Mutations in a minibinder designed against fructose PTS transporter subunit IIA

The target was fructose PTS transporter subunit IIA from Actinomycetota.

Target sequence: MTELVTTELVDLDLAPTDRRAAVRSLAERLRVAGRVTDLERFLADVEDREAQMSTGLPGGIGIPHCRSEAVTVPTLAIGRSAQGVDFGADDGPARLIFLIAAPEGGAADHLTVLAALARRLMRAEFTKTLLNATDPAAVAAYVGAEVAS

Starting binder sequence: MEEEEKRRERRKKLRKFKKWFKFLESNFIDAVRENEVDDDELLKMIKEMIKFFDDFLEDVDDDELKELVLELKELFRKQVKEIIEEYRRKKQ

Co-folded model of the target and the binder:
């Protein structure tokens, strides 16, 4: 069983403030964990998707995402940025960033993860818990459990 | 005054819901139009989209917001019917 998100895929002090650098930082975690086999191909696929429709959401959320041949399993990396990263939302920069990835043939699994996050991120309590968290392992367990349910 | 604040909050929640739906719908449509899913996967995706609507409707305690979201859900159901017909034509 491959976990959607693990401790190593959570960065509670994401340093880059530039969108592309922030996505690259989270994607490197995916690469190190074996979830991404070709970093530059993956980043290009994320940029292609971003170009179609920017992925900033109201309430300080960014959801860069793609399906890619470079992705081995459905996976999720989470970044928290105190400074914020501009993902194009009308109300300001993202403080929570969810990098959501699936294999090219994993469209149904990809949508399942997106929909589960959507349902949770509509709730202020979910967002507040993540913004106040101090332990990456606890974040991974919390988000993994919420998305699976 | 309280009515104005309630209307403002309703519009904010609806805007957020619509943006999330737009992301989900885009991914759904792309997958179907690129011939990237089989029948079981298509059904799973439709169920996830319906669950997104139903979970939101269950949590909302604003009758006007519920009515607006139910209208959106009905429009989605019509869209799904058209998308399924397109999908079946491509599989022939």
């Amino acid at each position: 069983m491959t976990e959607l998100v693990t401790t190593e895929l959570v960065d509670l002090d994401l340093a880059p403030t530039d969108r592309r650098a922030a996505v690259r930082s989270l994607a490197e975690r995916l690469r190190v964990a074996g979830r991404v086999t070709d970093l530059e191909r993956f980043l290009a696929d994320v940029e292609d998707r971003e170009a179609q429709m920017s992925t900033g959401l109201p309430g300080g959320i960014g959801i860069p995402h793609c399906r890619s041949e470079a992705v081995t399993v459905p996976t999720l990396a989470i970044g928290r940025s105190a400074q914020g990263v501009d993902f194009g939302a009308d109300d300001g920069p993202a403080r929570l960033i969810f990098l959501i990835a699936a294999p090219e043939g994993g469209a149904a699994d990809h949508l399942t993860v997106l929909a589960a996050l959507a349902r949770r991120l509509m709730r202020a309590e979910f967002t507040k818990t993540l913004l106040n968290a101090t332990d990456p392992a606890a974040v991974a367990a919390y988000v993994g459990a919420e998305v699976a349910s | 005054m309280e009515e104005e604040e309630k209307r403002r909050e309703r519009r904010k929640k609806l805007r957020k819901f619509k943006k999330w739906f737009k992301f989900l719908e885009s991914n759904f449509i792309d997958a179907v139009r690129e011939n990237e899913v089989d029948d079981d996967e298509l059904l799973k995706m439709i169920k996830e989209m319906i669950k997104f609507f139903d979970d939101f409707l269950e949590d909302v305690d604003d009758d006007e917001l519920k009515e607006l979201v139910l209208e959106l859900k009905e429009l989605f159901r019509k869209q799904v019917k058209e998308i399924i017909e397109e999908y079946r034509r491509k599989k022939q």

All structures and effects on binding described here were computed by prediction, and none was measured in the laboratory.

The first trial introduced M45->S in the binder's second helix, where the methionine had rested against target A108 and L111. Adding this mutation was predicted to make binding no different. The serine only grazed those residues, suggesting that the methionine's hydrophobic contact contributed little. The starting design remained the parent sequence.

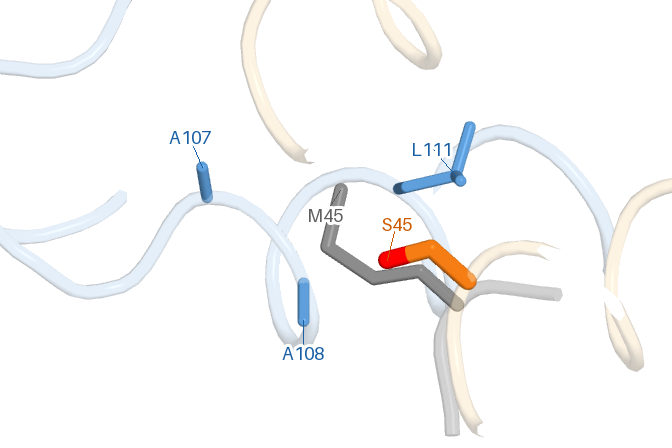
Binder M45->S beside target A107, A108 and L111, with the old side chain gray, the new one orange and target residues blue. These views use one predicted model apiece and draw its polar contacts as dashes; some don't hold up in repeat predictions, and the text doesn't count them.

The next trial combined F52->N and D55->P in the same helix. F52 had contacted target A118, and D55 had formed a salt bridge with target R119. Carrying both mutations, the modelled complex appeared less stable than that of the parent sequence. N52 hydrogen-bonded to R119 and the A115 backbone, while P55 touched R119 without pairing with its charge. Loss of the aromatic ring, loss of the salt bridge or proline's disruption of the helix could each have been responsible.

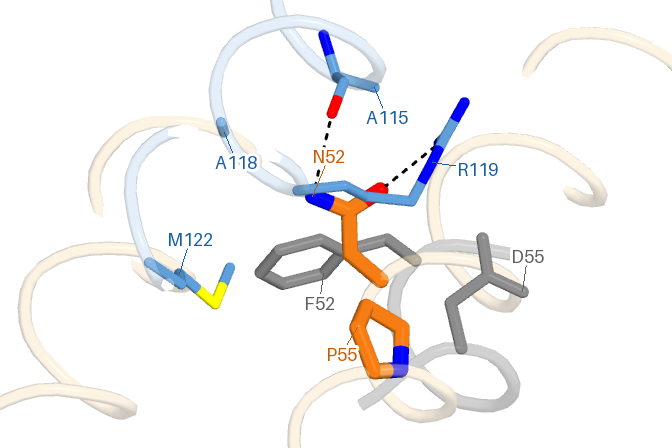
Binder F52->N and D55->P with target A115, A118, R119 and M122.

K51->P replaced a second-helix lysine whose positive charge had lain close to that of target R119. The prediction was that this mutation weakened binding. Proline still touched R119 and removed the like charge, but binder E48 lost its salt bridge to that arginine. Because proline cannot donate a backbone hydrogen bond, it probably disturbed the helix enough to outweigh any electrostatic relief.

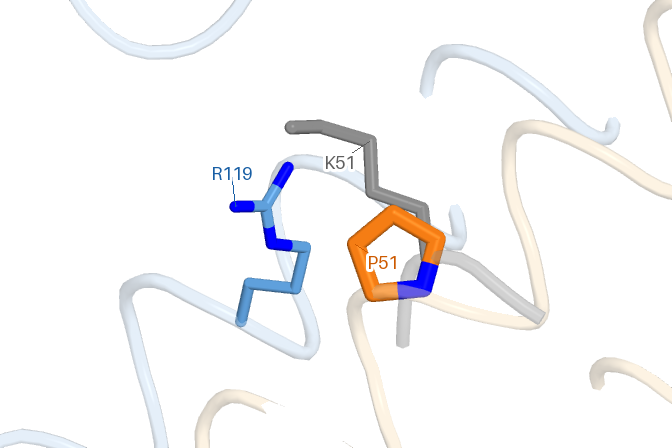
Binder K51->P with target R119.

L24->M and F28->Y were tested together in the binder's first helix. L24 had sat against target L111, L114 and A115, and F28 had grazed L111. The pair appeared to impair predicted binding severely. M24 kept the leucine's contacts and added A118, Y28 still only grazed L111, and binder W20 lost contact with target L117. The longer methionine or the added hydroxyl may have fitted poorly, although the contacts did not explain so large a decline.

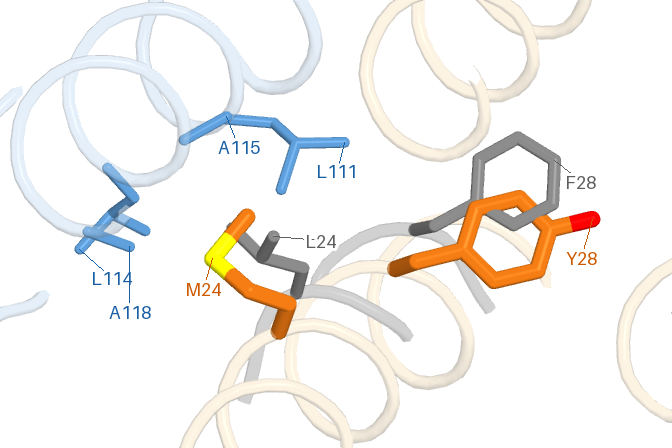
Binder L24->M and F28->Y with target L111, L114, A115 and A118.

N27->V altered a first-helix residue that had contacted target L114. With valine in place, binding was expected to be about the same. The side chain lay against target H110 and L111 instead, apparently exchanging one modest contact for others of similar value, and was not retained.

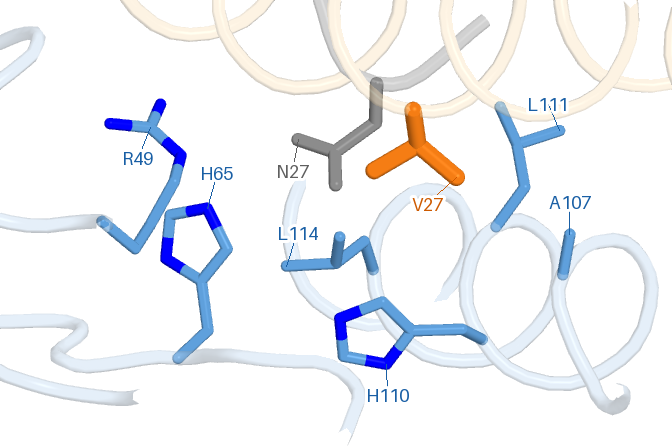
Binder N27->V with target R49, H65, A107, H110, L111 and L114.

The following trial paired L24->V with V37->Q. L24 had touched target L111, L114 and A115, while V37, in a binder loop, had brushed target A107. The computed complex appeared as stable as that of the parent sequence. V24 reached only A115, and Q37 made no consistent target contact. Position 24 therefore seemed to tolerate a smaller side chain, but the parent sequence was kept.

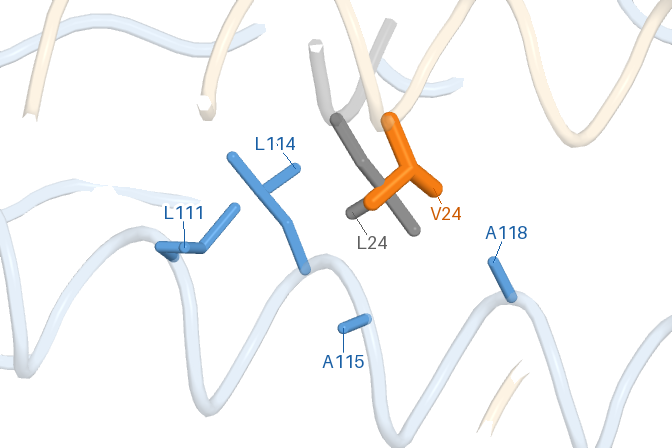
Binder L24->V with target L111, L114, A115 and A118.

K44->Q and K51->L replaced two lysines in the second helix. K44 had formed a salt bridge with target D109 and touched T112, and K51 had faced the like charge of target R119. The prediction indicated stronger binding, and this variant became the parent sequence. Q44 hydrogen-bonded to T112, L51 lay against R119, and binder D55 moved its salt bridge from R119 to target R123. Unlike proline, leucine could plausibly relieve the repulsion while preserving the helix, although neither mutation was tested alone.

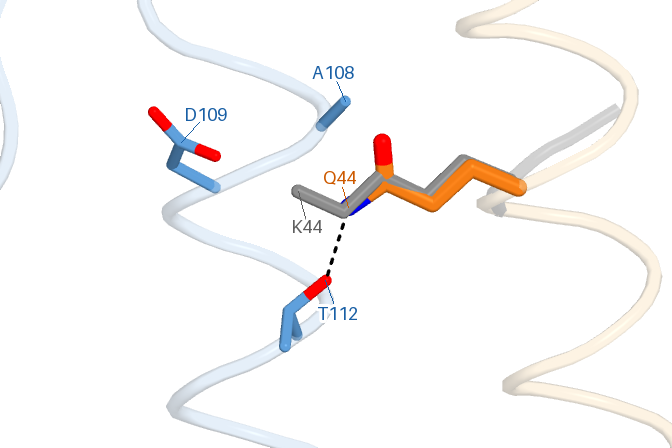
Binder K44->Q with target A108, D109 and T112.

L24->F was then combined with Q44->I. L24 had contacted target L111, L114 and A115, and Q44 had hydrogen-bonded to target T112. These mutations appeared to impair modelled binding greatly. F24 touched L114, A115 and A118, while I44 lost the hydrogen bond and only skimmed A108. Crowding at position 24 would fit the results with methionine and valine, but the loss of a polar group at position 44 could also have mattered.

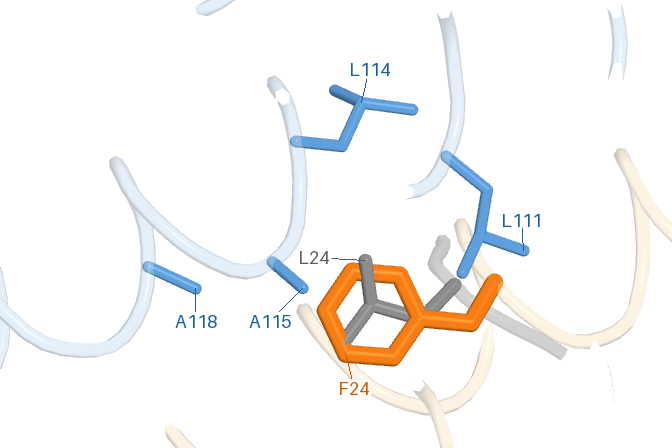
Binder L24->F with target L111, L114, A115 and A118.

The next trial introduced E36->M in the binder loop and F56->M in the second helix. E36 had formed a salt bridge with target R67 while lying near the like charge of E104, and F56 had rested on target M122. Adding both was predicted to make binding weaker. M36 touched E104 but gave up the salt bridge, and M56 still contacted M122. The lost charge pair, the replacement of a rigid ring by a flexible chain, or both may have accounted for the decline.

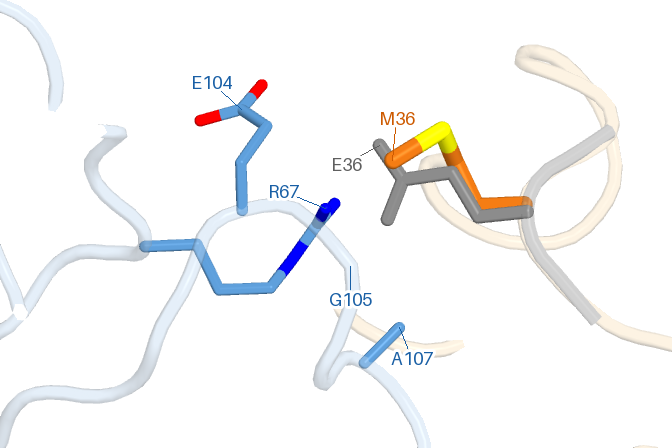
Binder E36->M with target R67, E104, G105 and A107.

N27->Y replaced an asparagine that, in this parent sequence, had hydrogen-bonded to target H65 and touched L114. The predicted complex appeared about as stable as before. Tyrosine hydrogen-bonded to target R67 and the A107 backbone and lay against A107, H110, L111 and L114. The loss of the H65 bond, and of one between binder S26 and target R49, may have offset these gains. The mutation was not carried forward.

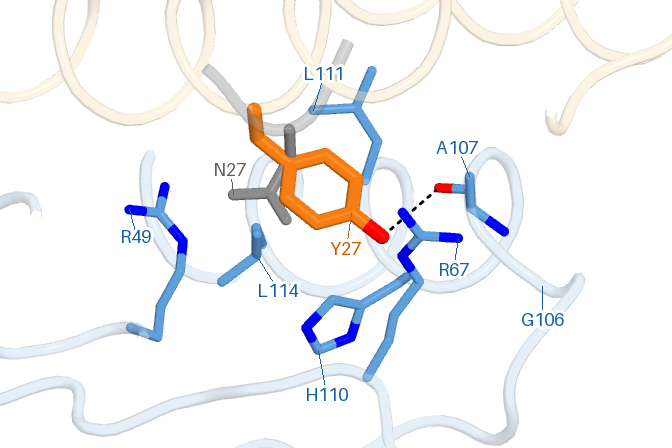
Binder N27->Y with target R49, R67, G106, A107, H110, L111 and L114.

K16->L and F23->Y were made together in the first helix. K16 had touched target P58 and M122 and hydrogen-bonded to the L121 backbone, while F23 had contacted target M53, S54, T55, L57, I63 and H65. The prediction left binding essentially unchanged, and neither mutation was kept. L16 lost the hydrogen bond and lay against L57 and M122. Y23 preserved most of the ring's contacts and hydrogen-bonded to the S54 backbone, so gains and losses may have balanced.

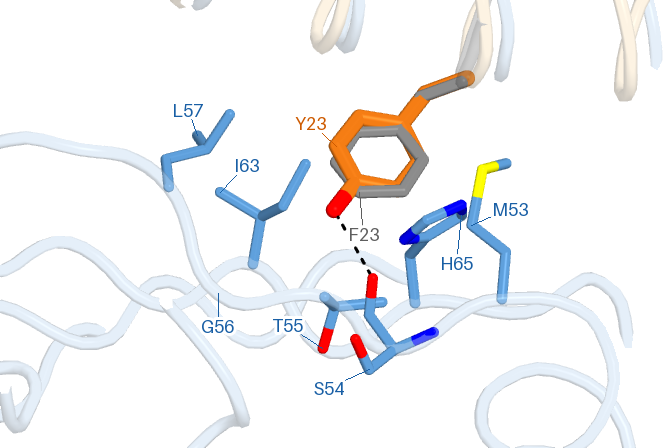
Binder F23->Y with target M53, S54, T55, G56, L57, I63 and H65.

W20->Y changed a first-helix tryptophan that had sat among target L57, I63, L117, A118 and L121. This mutation appeared to improve predicted binding and was adopted into the parent sequence. Tyrosine gave up I63 and L117 but gained P58, M122 and a hydrogen bond to the P58 backbone. Binder K19 also formed a salt bridge with target D90, although that had appeared earlier in variants that did not improve. The smaller ring probably suited this hydrophobic patch while placing its hydroxyl within reach of a backbone partner.

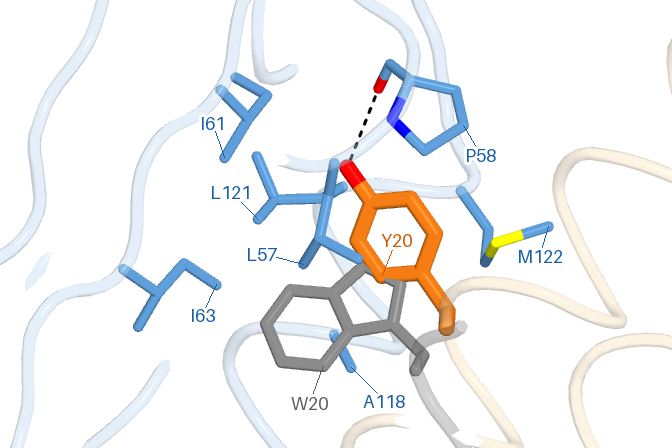
Binder W20->Y with target L57, P58, I61, I63, A118, L121 and M122.

D59->M replaced a second-helix aspartate that had only brushed target R123 in the parent sequence. It was expected to make binding no different. Methionine lay against target M122 and R123, but such contact at the interface edge seemed to add little, and the aspartate was kept.

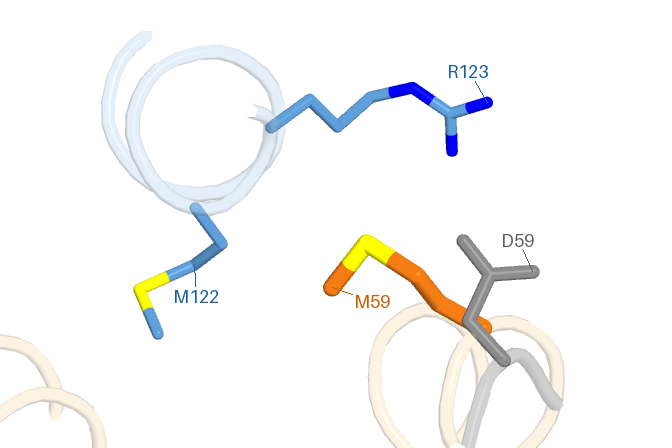
Binder D59->M with target M122 and R123.

E48->D shortened a second-helix side chain that had touched target T112 and formed a salt bridge with R119. The modelled complex appeared as stable as that of the parent sequence, which was retained. Aspartate lost the salt bridge but hydrogen-bonded to T112, which may have compensated.

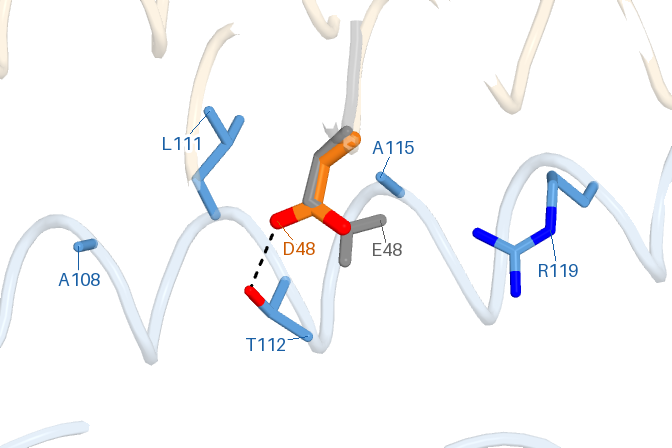
Binder E48->D with target A108, L111, T112, A115 and R119.

N27->Y was tested again, now alongside Y20, with the asparagine still hydrogen-bonded to target H65 and touching L114 beforehand. Predicted binding was again about the same, and N27 stayed. Tyrosine made the same contacts as earlier, including hydrogen bonds to target R67 and the A107 backbone. Together with the valine result, this suggested a permissive position.

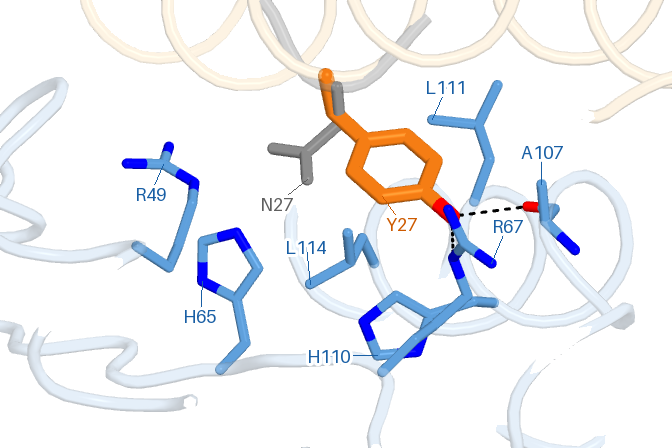
Binder N27->Y with target R49, H65, R67, A107, H110, L111 and L114.

A31->E replaced a first-helix alanine that had grazed target A107. It appeared to have no clear effect on computed binding and was not adopted. Glutamate touched A107 and formed a salt bridge with target R67, possibly a redundant one, since binder E34 and E36 already paired with that arginine.

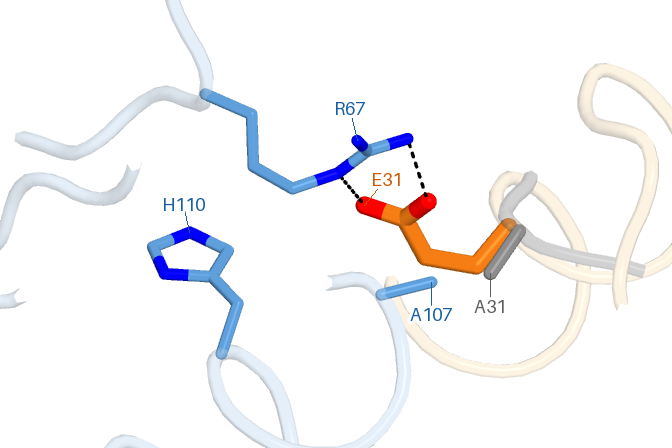
Binder A31->E with target R67, A107 and H110.

The best design overall carried W20->Y, K44->Q and K51->L. It was predicted to bind better than the starting design, with a confidently modelled interface.

Final binder sequence: MEEEEKRRERRKKLRKFKKYFKFLESNFIDAVRENEVDDDELLQMIKEMILFFDDFLEDVDDDELKELVLELKELFRKQVKEIIEEYRRKKQ

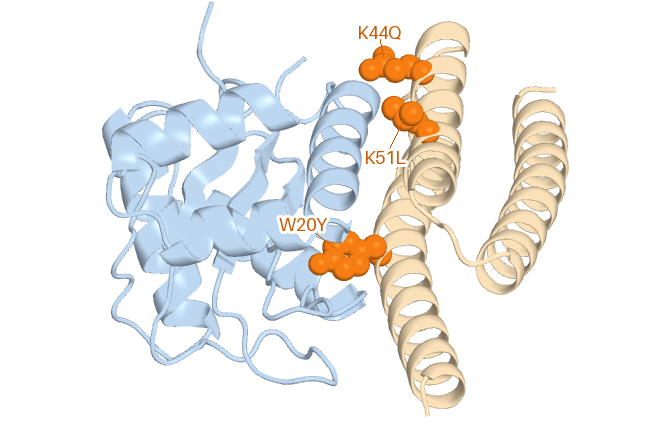
The final complex, with the target pale blue, the binder pale orange and side chains differing from the start shown as orange spheres.

The predictions favored a hydrophobic center in which binder Y20, F23, L24, F52 and F56 covered target L57, P58, I63, L114, A115, A118, L121 and M122. The clearest preference was at position 20, for an aromatic ring that also hydrogen-bonded to the P58 backbone. Position 23 accepted phenylalanine or tyrosine, and position 24 leucine or valine. Around this center, the favored design placed a neutral polar Q44 by target D109 and T112, an uncharged, helix-compatible L51 against R119, and acidic E36 and D55 opposite R67 and R123. Mutations at binder positions 27, 31, 45, 48 and 59 made little predicted difference, even when they added contacts.

The predictions argued against proline in the second helix. More tentatively, because these mutations were tested only in pairs, they argued against methionine or phenylalanine at position 24, tyrosine at 28, isoleucine at 44, and removal of the charge at 36 or the aromatic rings at 52 and 56.